Scientist: The target is TssJ, a type VI secretion system lipoprotein from Tistrella.

Target sequence: MAIVAISLALPLQACSDRPVSDLIGTADRLFSLRFGDSAPDEAEIAILAHKDANPDAEGRASPVVLRFFQLSQPGAFQQADYFALNENPRGVLGGTLIDQGELVMAPGSSRELVFSADQRTRAIGVVAGFRDIDEARWRSLIEVDPYDLEPLQVVIDGTDVTIGLKPED

Starting minibinder: MELRERLKAAVDELNEDPISMRALPEIIALARDFEDREEFRQIIIDRFSEAKAEIKEILLDWYDSQ

Modelled complex:
Amino acid sequence: MAIVAISLALPLQACSDRPVSDLIGTADRLFSLRFGDSAPDEAEIAILAHKDANPDAEGRASPVVLRFFQLSQPGAFQQADYFALNENPRGVLGGTLIDQGELVMAPGSSRELVFSADQRTRAIGVVAGFRDIDEARWRSLIEVDPYDLEPLQVVIDGTDVTIGLKPED
Amino acid sequence: MELRERLKAAVDELNEDPISMRALPEIIALARDFEDREEFRQIIIDRFSEAKAEIKEILLDWYDSQ
Repeated sequence: MAIVAISLALPLQACSDRPVSDLIGTADRLFSLRFGDSAPDEAEIAILAHKDANPDAEGRASPVVLRFFQLSQPGAFQQADYFALNENPRGVLGGTLIDQGELVMAPGSSRELVFSADQRTRAIGVVAGFRDIDEARWRSLIEVDPYDLEPLQVVIDGTDVTIGLKPED
Repeated sequence: MELRERLKAAVDELNEDPISMRALPEIIALARDFEDREEFRQIIIDRFSEAKAEIKEILLDWYDSQ
């Protein structure tokens, strides 16, 4: 029953004017879900944007938006049209959509965030808002076990986004 | 319409939650067409909300490296 020691350090503070949940490190989280009853585990996700990420017609790299989805099933995400998904993710993903997250990555940058997965979660999808969608690998998905989350890695390389297990070493 | 007004509109859209997947690519495209670099920078500086300060810094650093 190896659970989280870190949860002991959270919280609690009982100030009546407790300013906000944001004081608890919302800036470091990818999704709104918090570790707890409906989110039985927690893990890191590392995001690496190569220096050539999201190039324009002259090959110049540019910042890119990433969107993340926790999903109870992968099918609707994997079949989604890029524009329909971005304009109406709830309509496209329907009942499979559990949570969403987003961030912007500069070329050549990296970030480490934390995420908790809902007990219904079976996959995490990522979409990159590349300038040139037509030939891009703009989506990637990994299946996960919400009761045994492993550290994840997202890599943006040119017009390709991938999500997978973070290499150990 | 006019580049200046398109840029302001795209920044306003990027200030919303969730971030529009169209807003950032539009700003980047407008950066290529803007001749007055100081005006471009000033619109970004003045118009980004504090809630998006990290994105603003990413965008300005990128723009300054161009």

Colleague: All structures and binding effects here are predicted, not measured.

Scientist: Binder M21, in helix 2, rests against target V65, R67 and N86. How should M21Q rank against the starting design, our baseline?

Colleague: Far below it in predicted binding. Glutamine keeps target N86 and hydrogen-bonds to Y82, but leaves V65 and R67, and neighbouring contacts loosen. That lost packing probably outweighs the new bond.

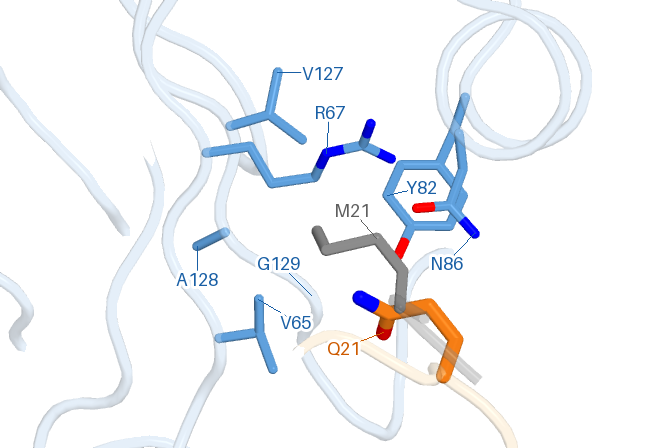
M21Q, with the old side chain gray, the new one orange, and target residues including V65, R67, Y82 and N86 blue. Each close-up shows one of several predicted models, with close polar atoms joined by dashes; the text follows the consensus of the predictions, so the two can differ.

Scientist: Binder I58, in helix 4, meets target P63, V104 and A106. If built, would I58Y beat the baseline?

Colleague: Probably not; it is predicted to fall far short. No reliable bound arrangement emerges, so I can only infer that tyrosine is too bulky for this nonpolar patch.

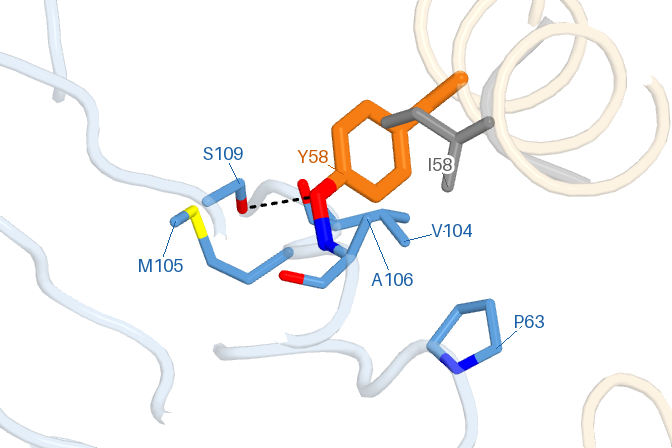
I58Y beside target P63, V104 and A106.

Scientist: Binder loop residue P18 grazes target R67 and E102, while M21 covers target V65, R67 and N86. Say we engineer P18Y+M21Y. Gain, loss, or no real change?

Colleague: A predicted loss. Y18 lies against target E102. Y21 reaches target Y82, N86 and E87, hydrogen-bonding to the last. Leaving V65 and R67 may again be costly, though either substitution could be responsible.

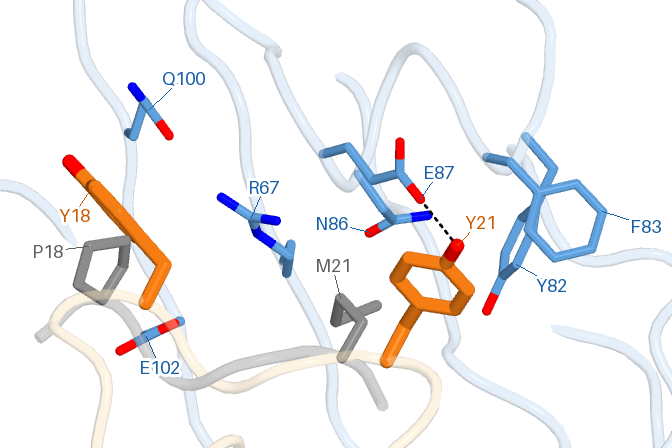
P18Y+M21Y with target R67, Y82, N86, E87 and E102.

Scientist: Binder loop residue I19 contacts target V65 and E102, with backbone hydrogen bonds to R67 and E102. Binder R32 and E54 form salt bridges with target D56 and R111, respectively. I wonder how I19E+R32M+E54D affects recognition.

Colleague: Predicted recognition suffers greatly, and the binder shifts. E19 only brushes target E102, M32 leans on target R60, and both salt bridges disappear. Charge repulsion at E19 and the shorter reach of D54 may both contribute.

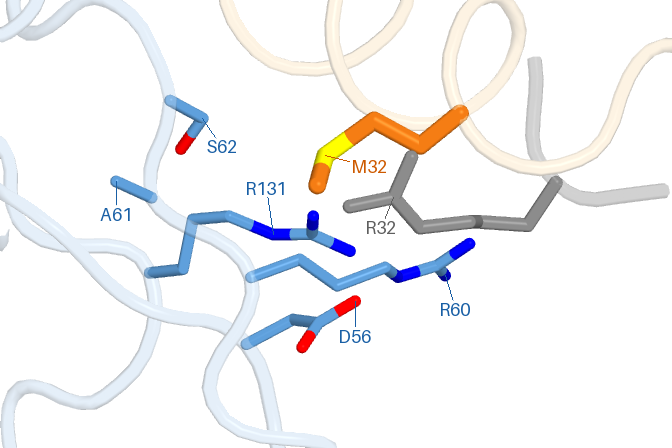
R32M near target D56, R60 and R131.

Scientist: I19L+Q66H changes that same loop isoleucine and the binder's terminal residue, which skims target R60. Does this variant lose affinity?

Colleague: Yes, predicted affinity drops sharply. H66 settles against target R60, and L19 contacts target R67 and E102, but without the backbone bonds or V65 packing. Isoleucine's branching may help position the loop, though its effect isn't isolated.

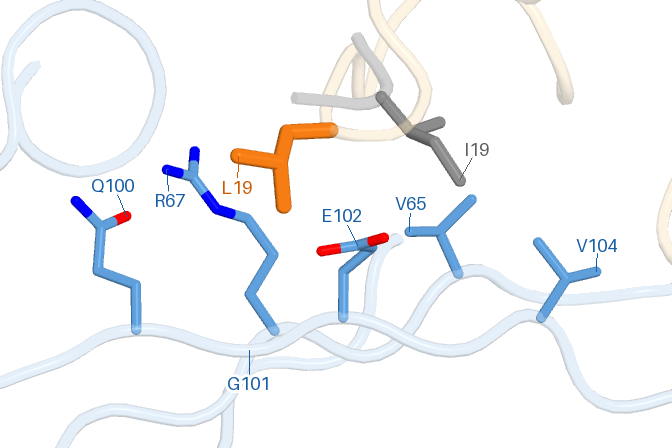
I19L with target V65, R67 and E102.

Scientist: Binder W62, in helix 4, lies on target S62 and P63 and hydrogen-bonds to A61's backbone. Also replacing the salt-bridging R32 and the nonpolar contact I58, where does R32Q+I58L+W62Q rank?

Colleague: Far below the baseline in the predictions. There is no trustworthy placement, so contacts cannot tell us which substitution matters.

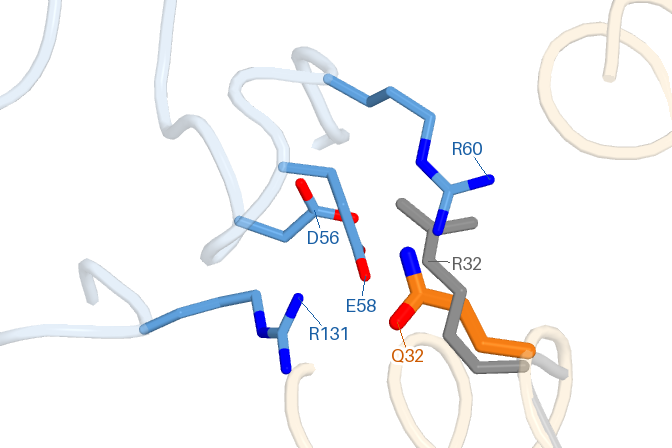
R32Q laid onto the earlier design's pose, near target D56, R60 and R131.

Scientist: Binder R32, in helix 2, pairs with target D56 but sits near the positive R60 and R131. Would R32N alone beat the baseline?

Colleague: Probably not; they are predicted to be about even. Asparagine hardly reaches those three residues. Losing attraction and repulsion together may roughly cancel out.

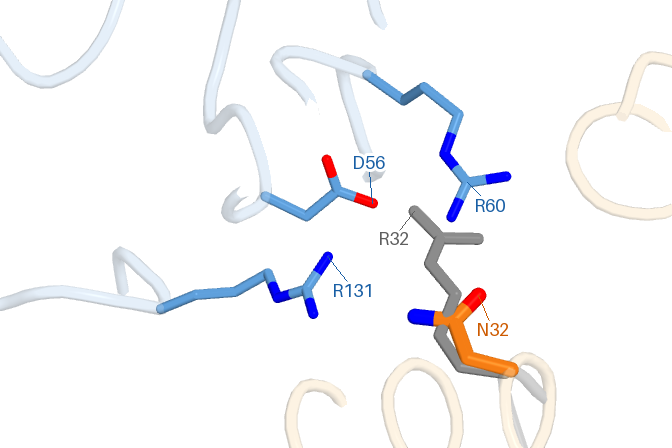
R32N with target D56, R60 and R131.

Scientist: Say we make only W62Q, replacing the binder's ring over target S62 and P63. Gain, loss, or no real change?

Colleague: A large predicted loss, with no dependable pose. Glutamine can donate a hydrogen bond, but presumably cannot replace tryptophan's broad surface against proline. This substitution could suffice to explain the R32Q+I58L+W62Q result.

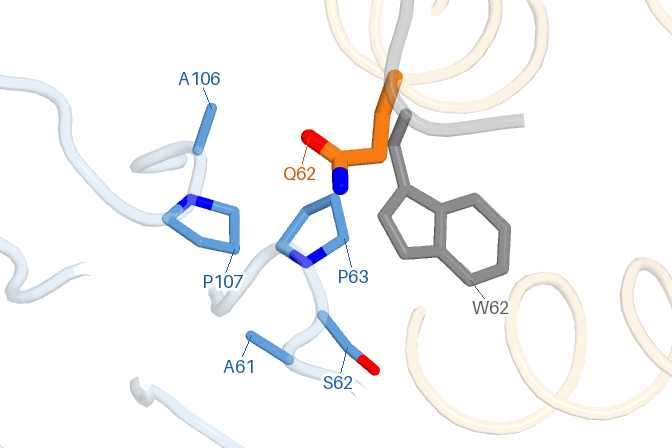
W62Q beside target A61, S62 and P63.

Scientist: Binder P18 lightly touches target R67 and E102, and R32 faces target D56, R60 and R131. Could you help me understand how P18G+R32H affects recognition?

Colleague: Predicted recognition improves, making this the baseline. H32 hydrogen-bonds to target R60, while G18 just grazes target E102. Binder I19 gains target L103 and V104, M21 gains target G129, and binder D17 no longer sits near the like-charged E102. Glycine may let the loop settle, and mostly neutral histidine may suit the arginines, but their contributions aren't separated.

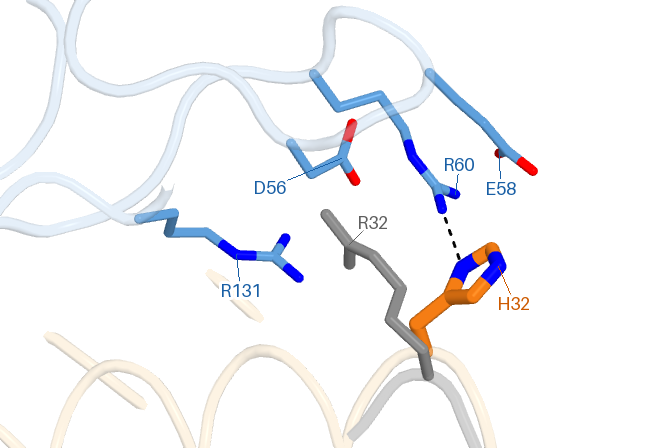
R32H near target D56, R60 and R131.

Scientist: Binder H32 now bonds to target R60. Does H32Y lose affinity?

Colleague: No, predicted affinity is essentially preserved, and the baseline keeps histidine. Tyrosine rests against R60 instead, perhaps compensating for the missing hydrogen bond.

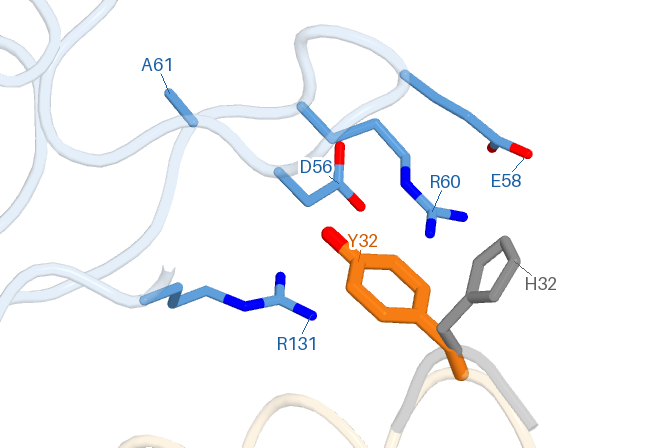
H32Y near target D56, R60 and R131.

Scientist: Binder S20 and A29 skim target V65 and R131, respectively, while M21 contacts target V65, R67, N86, V127 and G129. How should S20A+M21S+A29L rank?

Colleague: Far below the baseline in computed binding. A20 has no stable contact, L29 remains marginal, and S21 only hydrogen-bonds to target N86. Binder I19 loses a backbone bond, and L24 some packing. Serine plausibly leaves methionine's space underfilled, although the other substitutions may contribute.

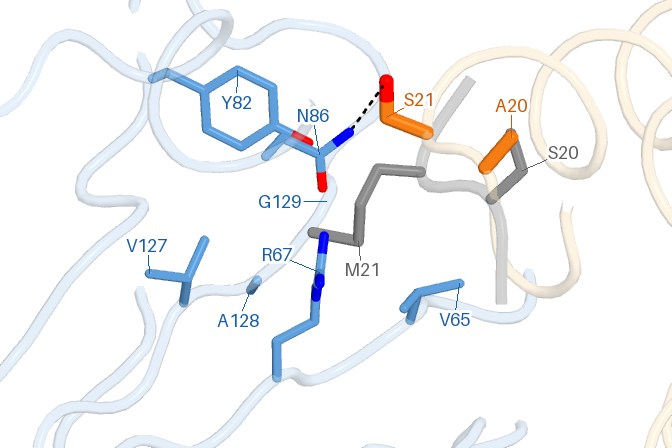
S20A+M21S with target V65, R67, N86 and G129.

Scientist: Along helix 2 from M21, binder I28 touches target S62, P63 and R131. Binder K56 has no lasting contact. If built, would M21V+I28L+K56A beat the baseline?

Colleague: Probably not; they come out about even, so the baseline stays. In a shifted pose, V21 contacts target V65, Y82, N86 and G129, L28 meets target P63 and R131, and A56 stays free. Binder R22 gains target F83 while W62 loses target S62, so gains and losses may balance.

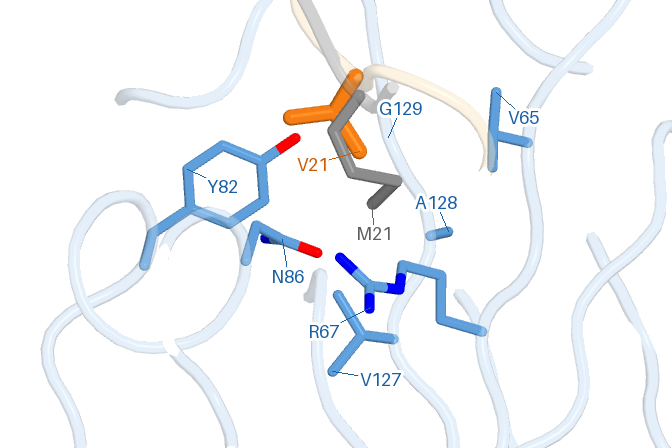
M21V with target V65, Y82, N86 and G129.

Scientist: Binder I19 nestles against target V65, E102, L103 and V104. Say we introduce I19W. Gain, loss, or no real change?

Colleague: A large computed loss. Tryptophan holds no consistent contact, and the backbone bonds vanish. Its ring probably cannot fit where isoleucine sits.

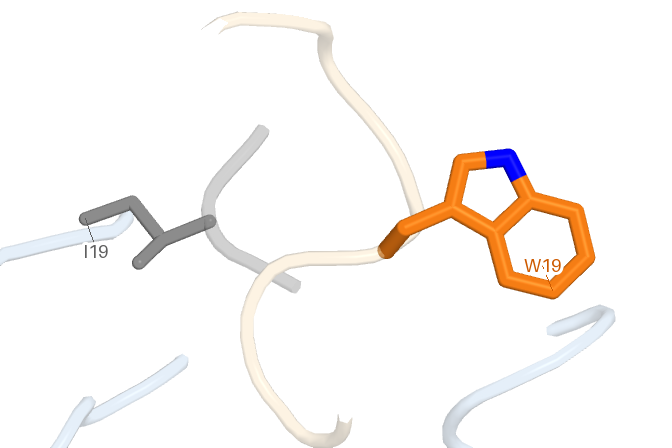
I19W, with the old binder laid onto the new pose.

Scientist: Returning to binder I28, against target S62, P63 and R131, I wonder what I28L alone does to recognition.

Colleague: Modelled recognition improves, and this becomes the baseline. Leucine keeps P63 and R131 and gives up S62, so the contacts don't explain the gain. It suggests that M21V+K56A offset this benefit earlier.

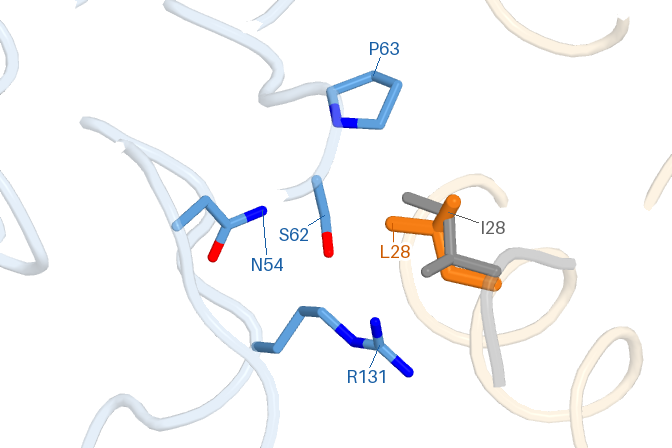
I28L beside target S62, P63 and R131.

Scientist: In helix 2, binder M21 spans the target patch around V65 and R67, L24 contacts target P63, V64, V65 and V104, and P25 brushes target G129. Does M21Q+L24F+P25D lose affinity?

Colleague: No, it gains predicted affinity and becomes the baseline. Q21 contacts target V65, N86 and G129 and hydrogen-bonds to R67. F24 keeps leucine's partners, D25 stays peripheral, and binder I19 loses target V104. M21Q alone was strongly unfavorable in the starting design, but here glutamine retains V65 and R67, so its surroundings seem to matter. Phenylalanine may also fill the nonpolar patch better, though no substitution can take individual credit.

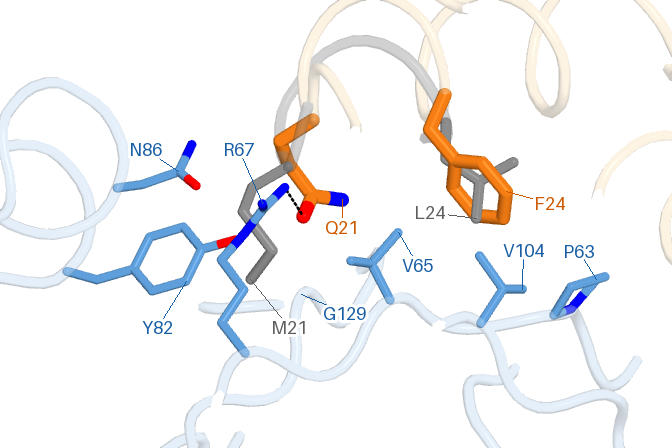
M21Q+L24F with target P63, V65, R67, N86 and V104.

Scientist: Binder I19 still contacts target V65, E102 and L103 and makes both backbone bonds, while S20 grazes target R67. Where does I19G+S20A rank?

Colleague: Below the baseline in predicted binding. Both new residues merely skim R67. Removing isoleucine's side chain probably loosens the loop, though alanine may share the cost.

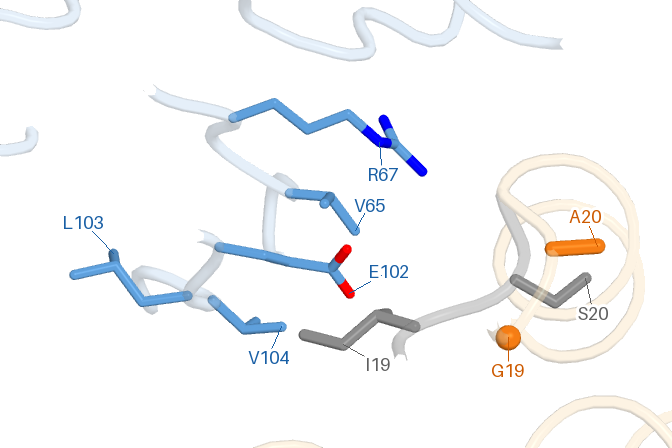
I19G+S20A with target V65, R67, E102 and L103.

Scientist: Which design is best overall?

Colleague: The one carrying P18G+M21Q+L24F+P25D+I28L+R32H, predicted to bind far better than the start, with a confidently modelled interface.

Its sequence: MELRERLKAAVDELNEDGISQRAFDEILALAHDFEDREEFRQIIIDRFSEAKAEIKEILLDWYDSQ

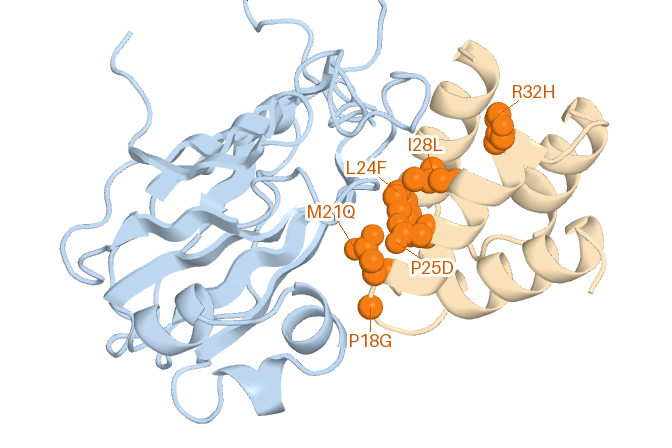
The final complex, with the target pale blue, the binder pale orange, and side chains differing from the start as orange spheres.

Scientist: What does this target want from a binder?

Colleague: The predictions favor well-fitted nonpolar side chains over target P63, V65 and V104. On the binder, that means isoleucine at 19 with its backbone bonds intact, phenylalanine or leucine at 24, isoleucine at 58 and tryptophan at 62. Binder I55 adds packing against target V104, and E54 pairs with target R111, though neither is varied alone.

They also prefer leucine at binder position 28, while 32 accepts several side chains. Position 21 fares best when it keeps target V65 covered, with methionine or, in suitable surroundings, glutamine. They argue against large rings at 19 or 58, glutamine at 62, and trading away packing at 21 for a hydrogen bond.